User: How does a binder cover exposed aromatic and aliphatic side chains while satisfying the polar groups among them? That is the problem at this site on 4a-hydroxytetrahydrobiopterin dehydratase from Rhodobacterales, and the binder is a nanobody.

Target: MSVTAATPSDWKTVGKTASITRRFEFPDYARTSAFLDRVNALSEETGLFPDLGFAATYVNVTIPDDPERDQFALRINEAYAEGAE

Starting nanobody: QVQLQESGGGLVQAGGSLRLSCAASGYTFSIIVMGWYRQAPGKEREFVAAIDIGGGASYADSVKGRFTISRDNAKNTVYLQMNSLKPEDTAVYYCAAHAIGRPVRLYWGQGTQVTVSS

Predicted complex (target, then binder):
């Protein structure tokens, strides 16, 4: 029974695919880069690899439909909050 | 495997200028962000500037107004024009790049020395 709470409110459903997405913004590339490293570490730990569209100061994360989708989104939110200091 | 090669470092008087280049090779050219970090002796590596494939640039506060980053997407080459150099800009300058992939990977160059004498 690992039914989590509903999709975190700051993530949006993408069309009819049941994927969810959120845009993360950063003041500079160093913080963007650090976030990408944390997401990579989460992917290696869980085996879940989101699509990452990124630039110097933002990352768009799209998580596919997966039993762990909403929990992964929460962990990404936590990784973002850690970088906010 | 992406390889990054810096050039353009050297010795310059305070108030002078240098232009660094970094060329990427050896892999697909889906390099989204390229940029520069620097590391002075006894200090941690710090962010200097970055530019993405769409031309969006980001600068550290310490270099704003003095350094300008640009890139040639066709050559996957990034440039750092460094003006009004100060002794505190003395460091090894490293090129860095993020390329598309699973996982998204960060690549580093070997570094080029910039020395600003007073």
């Amino acid at each position: 029974m690992s039914v989590t709470a509903a999709t975190p409110s700051d993530w949006k459903t993408v069309g009819k695919t049941a994927s969810i997405t959120r845009r993360f913004e950063f003041p500079d590339y160093a913080r963007t880069s650090a976030f990408l490293d944390r997401v990579n570490a989460l992917s290696e730990e869980t085996g879940l690899f989101p699509d990452l569209g990124f630039a110097a100061t933002y990352v768009n994360v799209t998580i596919p439909d997966d039993p762990e989708r909403d929990q992964f989104a929460l962990r990404i939110n936590e990784a973002y909050a850690e970088g906010a200091e | 495997q992406v390889q990054l090669q810096e050039s353009g470092g050297g010795l310059v008087q305070a108030g002078g200028s240098l232009r660094l280049s970094c060329a990427a090779s050896g892999y697909t050219f889906s390099i989204i962000v390229m940029g520069w970090y620097r590391q002075a002796p006894g200090k941690e590596r710090e962010f200097v500037a970055a530019i993405d494939i769409g031309g969006g640039a980001s600068y550290a506060d310490s270099v704003k107004g003095r350094f300008t980053i640009s890139r040639d997407n066709a050559k996957n080459t990034v440039y750092l024009q460094m003006n009004s150099l100060k002794p505190e800009d003395t460091a090894v300058y490293y090129c860095a790049a993020h390329a598309i992939g699973r996982p998204v990977r960060l690549y580093w160059g070997q570094g080029t020395q910039v020395t600003v004498s007073s």

Advisor: Burying greasy surface pays, but polar groups stripped of water need new partners. Nothing here is assayed: structures and binding effects are all model predictions. Numbering runs sequentially along each chain, with no antibody scheme. Mutations are always in the nanobody, and each candidate is compared with the parent, the best design so far.

User: I need a binder at least as good as the parent. Does threonine in place of His98, with aspartate in place of Arg102, clear that bar?

Advisor: No, it is predicted to fall far short. In the parent's CDR3, His98 hydrogen-bonds to the target's Tyr29 and lies against Ser33, Leu36 and Phe54, while Arg102 bonds to the target's Phe49 backbone. The candidate has no reliable pose. Threonine may be too short, and aspartate cannot donate arginine's hydrogen bond.

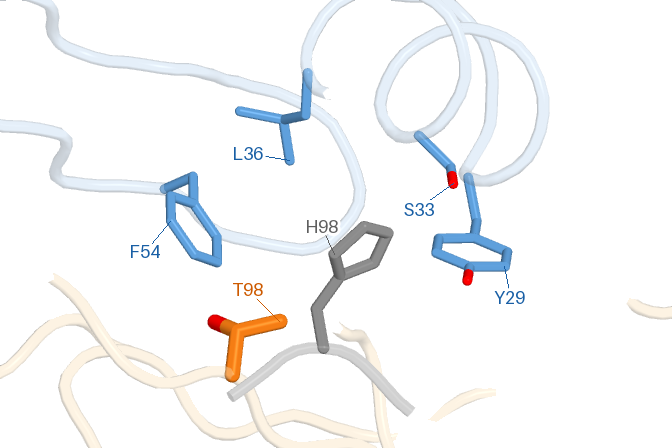
Threonine in place of His98 near Tyr29, Ser33, Leu36 and Phe54, with the old side chain gray, the new one orange and target residues blue. Dashes in these pictures mark polar contacts in a single prediction; the discussion ignores those that don't recur across predictions.

User: Up, down or flat: how does tryptophan in place of Asp52, with serine in place of Ala99, affect binding?

Advisor: Down, steeply, in the prediction. Asp52 in CDR2 sits against the target's Ala55 and Ala56, hydrogen-bonding to the latter's backbone; Ala99 in CDR3 only grazes target Phe54. No clear binding mode emerges, perhaps because an indole cannot replace a compact hydrogen-bond acceptor.

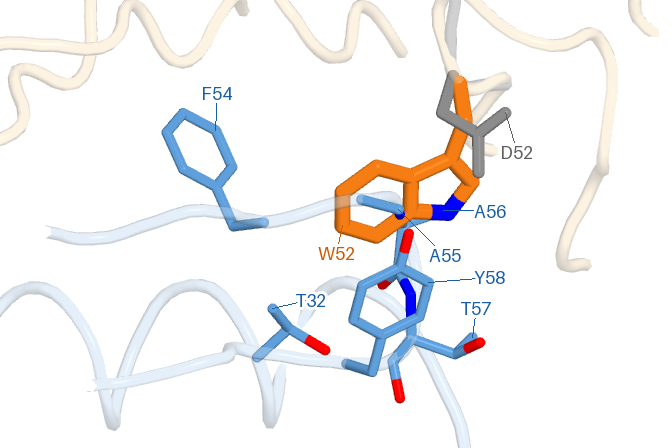
Tryptophan in place of Asp52, overlaid on the parent's pose near target Phe54, Ala55 and Ala56.

User: Does leucine in place of both Ile32 and Asp52 weaken binding?

Advisor: Yes, greatly, the model predicts. Ile32 in CDR1 rests on the target's Phe54, but the candidate's placement is uncertain. Leucine is roughly aspartate's shape without its oxygens, which hints that position 52 needs polarity, though either mutation could be responsible.

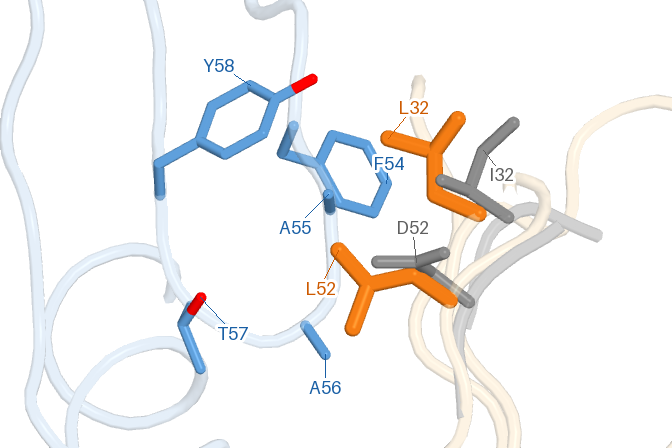
Leucines in place of Asp52 and Ile32, overlaid on the parent's pose near target Phe54, Ala55 and Ala56.

User: Does the nanobody bind better with glutamine in place of Ile32 and leucine in place of Pro103?

Advisor: Yes, far better by prediction, and this becomes the parent. Gln32 keeps the contact with target Phe54. In CDR3, proline meets only the target's Asn40, whereas leucine also reaches Glu44 and Phe49. Elsewhere, the nanobody's Ile100 and Val104 gain target Leu52 and Leu36 respectively, while its framework Tyr37 leaves target Tyr29. Wider nonpolar coverage plausibly helps, but neither mutation is tested alone.

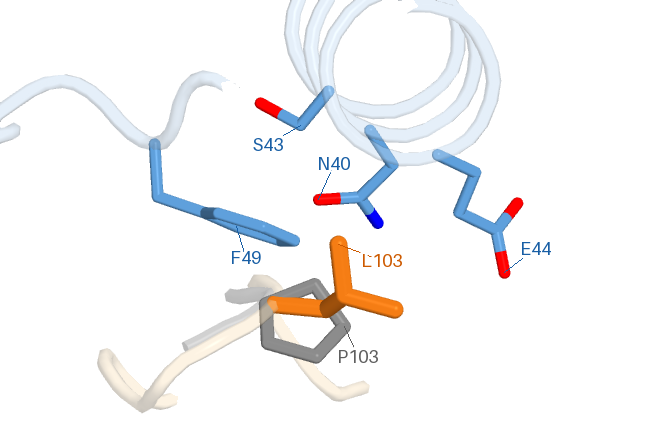
Leucine in place of Pro103 near target Asn40, Ser43, Glu44 and Phe49.

User: In your opinion, does tyrosine in place of both Gly56 and Ser58 push affinity up or down?

Advisor: Predicted affinity goes far down. In CDR2, Ser58 touches the target's Tyr29 and hydrogen-bonds to its backbone; Tyr58 lies against target Ala56 and Thr57 instead. Tyr56 finds no lasting partner, where glycine brushes target Ala56. The nanobody's Asp52 also loses its backbone bond, and gains elsewhere, including a bond from His98 to target Ser33, apparently cannot compensate.

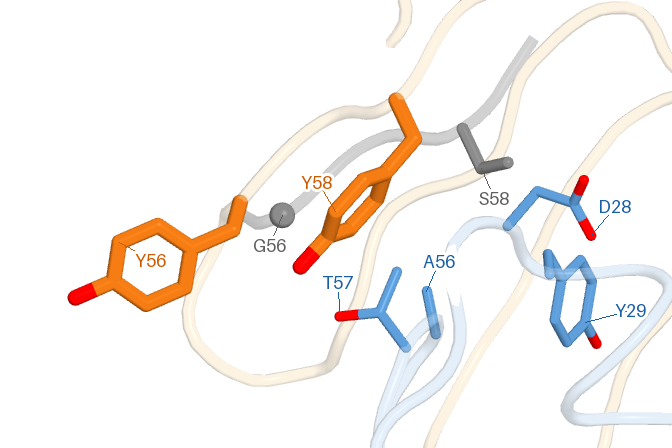
Tyrosines in place of Ser58 and Gly56 near target Asp28, Tyr29, Ala56 and Thr57.

User: Is binding better with alanine in place of Val33 and glutamate in place of Asp52, or not?

Advisor: Not better: it is computed to be much worse, with no dependable pose. Val33 in CDR1 spans the target's Tyr29, Phe54 and Ala55, and alanine might leave a gap there. Glutamate keeps aspartate's charge but may overshoot the target's Ala56 backbone.

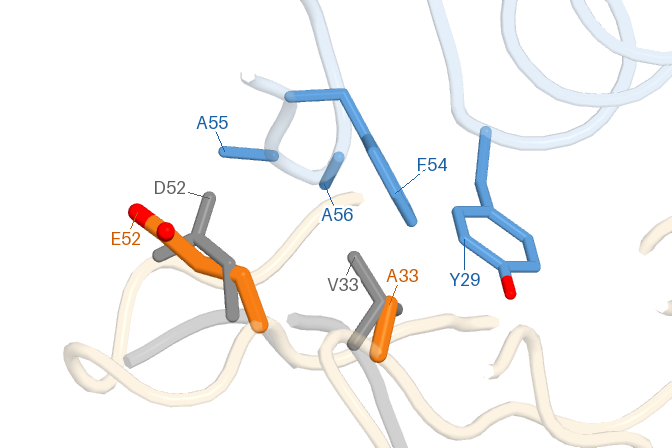
Alanine in place of Val33 and glutamate in place of Asp52 near target Tyr29, Phe54, Ala55 and Ala56.

User: Does lysine in place of Ser58, with tyrosine in place of Leu103, at least match the parent?

Advisor: No, the prediction falls well below it, and the model cannot settle on a complex. Lysine may be too long for serine's bond to the target's Tyr29 backbone, and a rigid ring may not fit leucine's spot among target Asn40, Glu44 and Phe49.

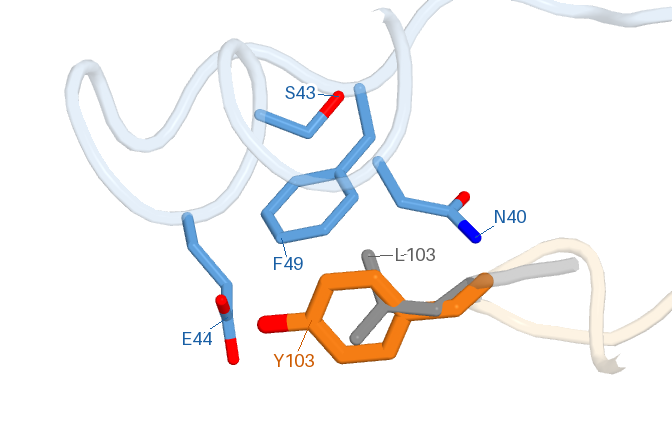
Tyrosine in place of Leu103 near target Asn40, Glu44 and Phe49.

User: Methionine in place of His98 and asparagine in place of Ala99: up, down or flat?

Advisor: Sharply down, as modelled, with the pose in doubt. Methionine offers similar bulk but is a poor substitute for histidine's hydrogen bond to target Tyr29. Asparagine also adds a polar group near target Phe54, so the cause is unresolved.

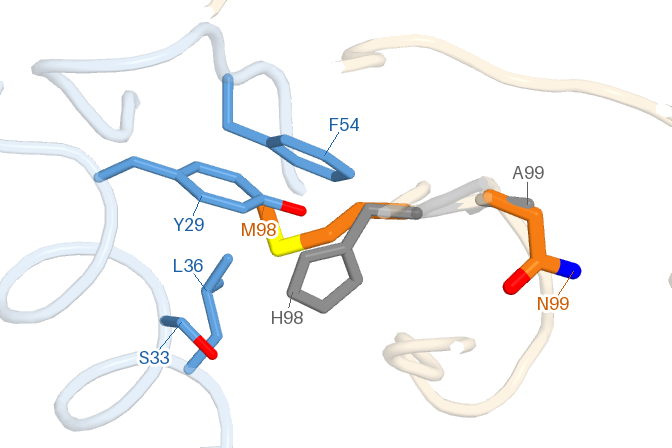
Methionine in place of His98 and asparagine in place of Ala99 near target Tyr29, Ser33 and Phe54.

User: Does tyrosine in place of His98, with proline in place of Ala99, weaken binding?

Advisor: Yes, a large loss is expected, and no trustworthy pose appears. Tyrosine can hydrogen-bond, but its hydroxyl extends well beyond where histidine meets target Tyr29. Proline removes a backbone NH and may distort the base of CDR3.

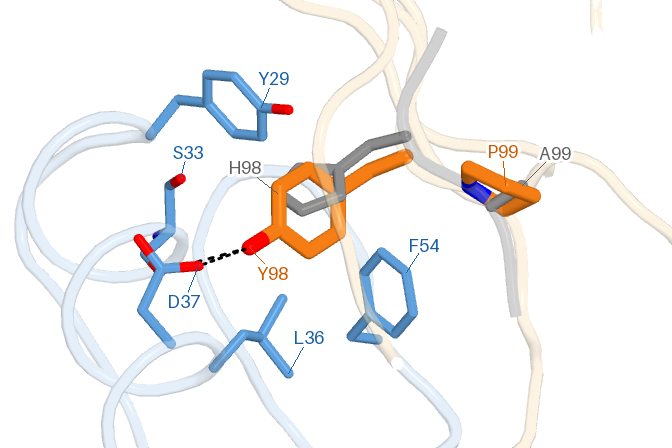
Tyrosine in place of His98 and proline in place of Ala99 near target Tyr29, Ser33, Asp37 and Phe54.

User: Is the target bound better with serine in place of Gly56 and isoleucine in place of His98?

Advisor: No, far worse in the model, which leaves the docking unresolved. Serine alters only a glancing contact, while isoleucine removes the ring and its bond to target Tyr29. Every His98 replacement so far loses the pose, suggesting that a compact polar ring matters, although each has a companion mutation.

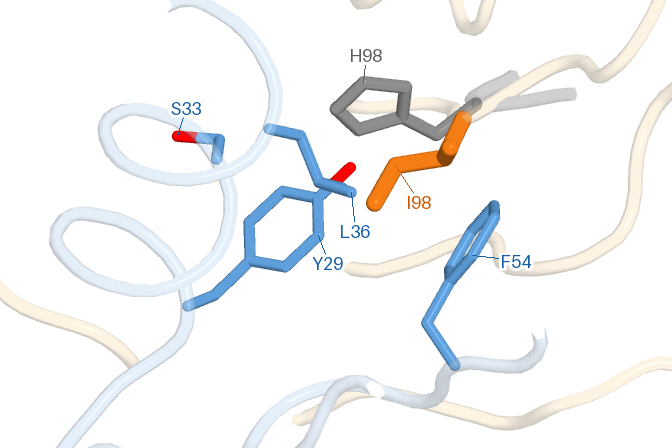
Isoleucine in place of His98 near target Tyr29, Ser33, Leu36 and Phe54.

User: Which way do you think valine in place of Gly56, with tyrosine in place of Ile100, moves affinity?

Advisor: Down, by a wide predicted margin. Valine, like glycine, only skims target Ala56. Ile100 in CDR3 covers the target's Leu52 and Phe54, while tyrosine keeps only Phe54. The nanobody's Val104 picks up Leu52, and its Ser58 fits less closely against target Tyr29. These modest shifts do not explain so large a drop.

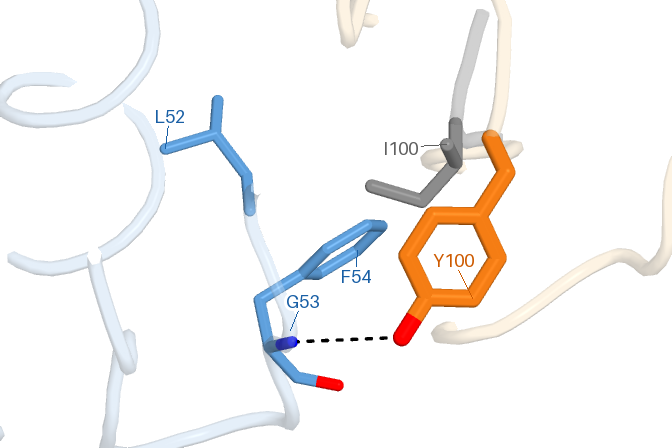
Tyrosine in place of Ile100 near target Leu52, Gly53 and Phe54.

User: With lysine in place of Gly56 and aspartate in place of Ser58, is binding better or not?

Advisor: Better, yes, as predicted, and both mutations pass into the new parent. Lys56 reaches the target's Thr57, which glycine does not. Asp58 retains serine's contact and backbone bond with target Tyr29. A carboxylate is a good partner for a backbone NH, so either the firmer bond or the added contact could account for the gain.

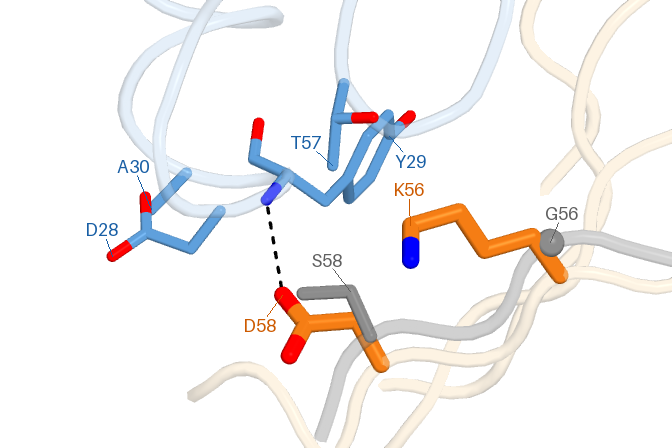
Aspartate in place of Ser58 and lysine in place of Gly56 near target Asp28, Tyr29, Ala30 and Thr57.

User: Does arginine in place of Gln32, with serine in place of Asp58, clear the parent's bar?

Advisor: No, it is predicted to fall short. Arg32 still touches target Phe54, and Ser58 still bonds to the target's Tyr29 backbone, so the contacts offer no explanation. The result fits a preference for aspartate at 58, but arginine could equally be the cost.

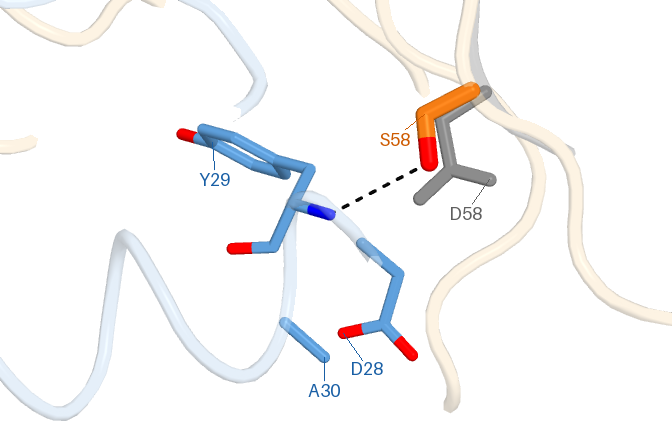
Serine in place of Asp58 near target Asp28, Tyr29 and Ala30.

User: Up, down or flat for phenylalanine in place of Asp52 and glutamate in place of Arg102?

Advisor: Far down, by computation, with no convincing pose. Phenylalanine cannot accept the hydrogen bond from the target's Ala56 backbone. Glutamate replaces an arginine lying against target Phe49, and its negative charge may be unwelcome on this acidic target.

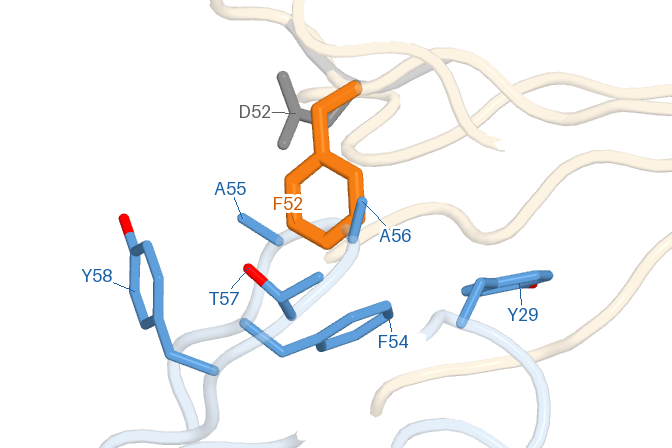
Phenylalanine in place of Asp52, overlaid on the parent's pose near target Phe54, Ala55, Ala56 and Thr57.

User: Does leucine in place of Ile100, with lysine in place of Arg105, weaken binding?

Advisor: No, predicted binding looks unaffected, and the parent stays. Leu100 touches the target's Leu52 and Phe54, where this parent's isoleucine touches only Phe54, so either aliphatic shape seems to serve. Neither side chain at 105 in CDR3 holds a steady target contact.

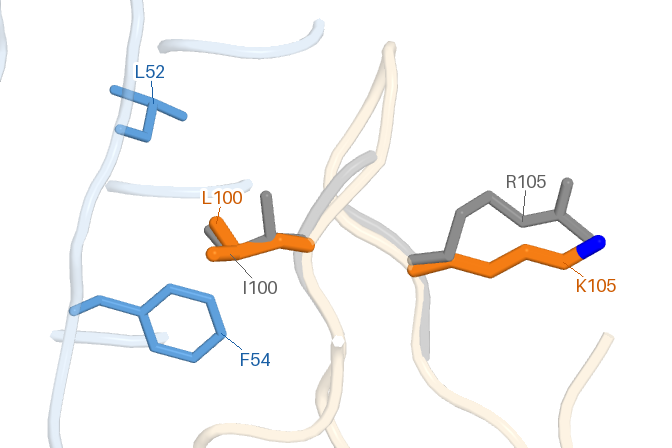
Leucine in place of Ile100 and lysine in place of Arg105 near target Leu52 and Phe54.

User: Does it bind better with serine in place of Phe29 and threonine in place of Ala57?

Advisor: No, about the same in the model, so neither is kept. These nanobody positions, in CDR1 and CDR2 respectively, make no persistent contact with the target before or after, which probably explains their tolerance.

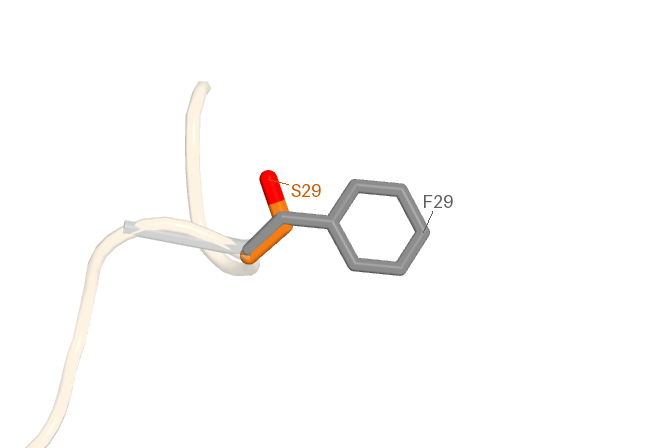
Serine in place of the nanobody's Phe29, with no target residue close enough to draw.

User: What is your view of threonine in place of Ala57 with lysine in place of Leu106: affinity up or down?

Advisor: Neither direction, the prediction suggests, and the parent is unchanged. The nanobody's Thr57 again stays off the target. Leu106 in CDR3 only brushes target Tyr29, whereas lysine hydrogen-bonds to target Ser33. That bond may merely replace one that water already provides.

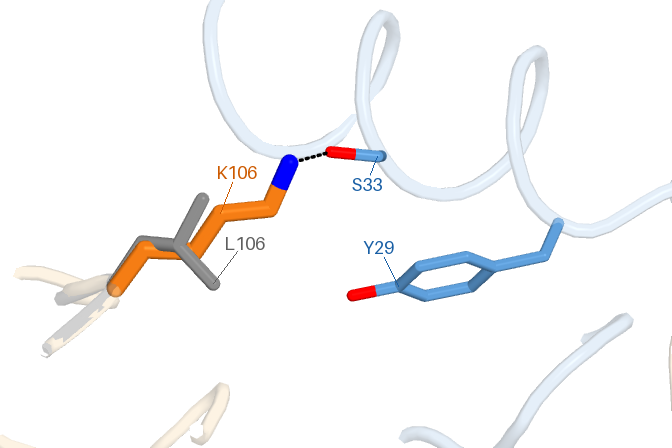
Lysine in place of Leu106 near target Tyr29 and Ser33.

User: Is binding better after putting glutamate in place of Asp58 and arginine in place of Ala99, or not?

Advisor: Not better: it is predicted to be far worse, and no credible pose forms. Glutamate's extra methylene may misalign the bond to the target's Tyr29 backbone, consistent with the losses involving tyrosine and lysine at 58. Arginine could also crowd the space by target Phe54.

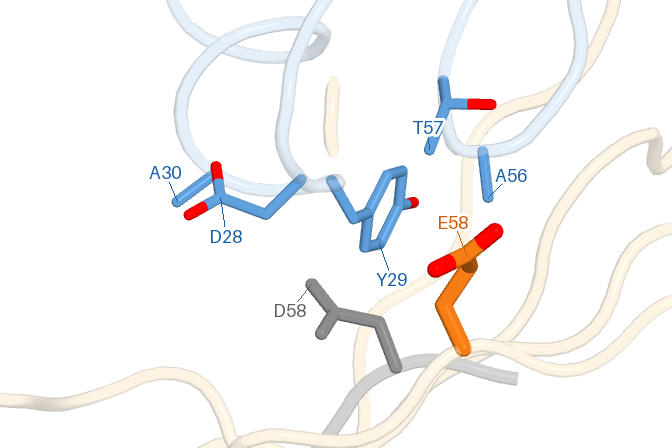
Glutamate in place of Asp58 near target Asp28, Tyr29 and Ala30.

User: Which design comes out best overall?

Advisor: The one carrying Gln32, Lys56, Asp58 and Leu103. It is predicted to bind far better than the starting nanobody, with a confidently modelled interface.

Final nanobody: QVQLQESGGGLVQAGGSLRLSCAASGYTFSIQVMGWYRQAPGKEREFVAAIDIGGKADYADSVKGRFTISRDNAKNTVYLQMNSLKPEDTAVYYCAAHAIGRLVRLYWGQGTQVTVSS

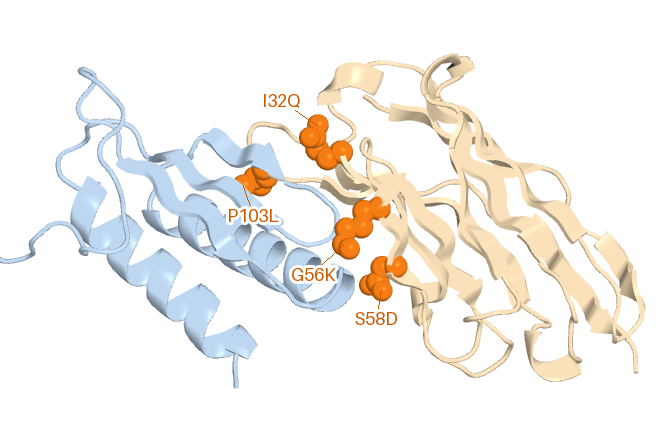
The whole final complex, with the target pale blue, the nanobody pale orange and the side chains that differ from the start as orange spheres.

User: So what does this target want from a binder?

Advisor: The predictions favor close coverage of its Tyr29 and Phe54. The nanobody's Val33 and His98 touch both, with histidine also hydrogen-bonding to Tyr29. Its Phe47 and Ala50 flank Tyr29, while Gln32 and an isoleucine or leucine at 100 cover Phe54.

Around that core, they favor short acceptors facing the target's backbone: Asp52 for Ala56, and Asp58, or serine, for Tyr29. The nanobody's Lys56 extends to target Thr57. In CDR3, Leu103 spans target Asn40, Glu44 and Phe49, Arg102 also meets Phe49, and Val104 covers Leu36 and Phe54 while its backbone bonds to Asn40.

The predictions argue against replacing Asp52 or His98, longer side chains at 58, acids at 102, tyrosine at 100 or 103, and enlarging Ala99. Nanobody positions 29, 57, 105 and 106 tolerate the changes tried. Because the mutations all come in pairs, each single-position preference remains an inference.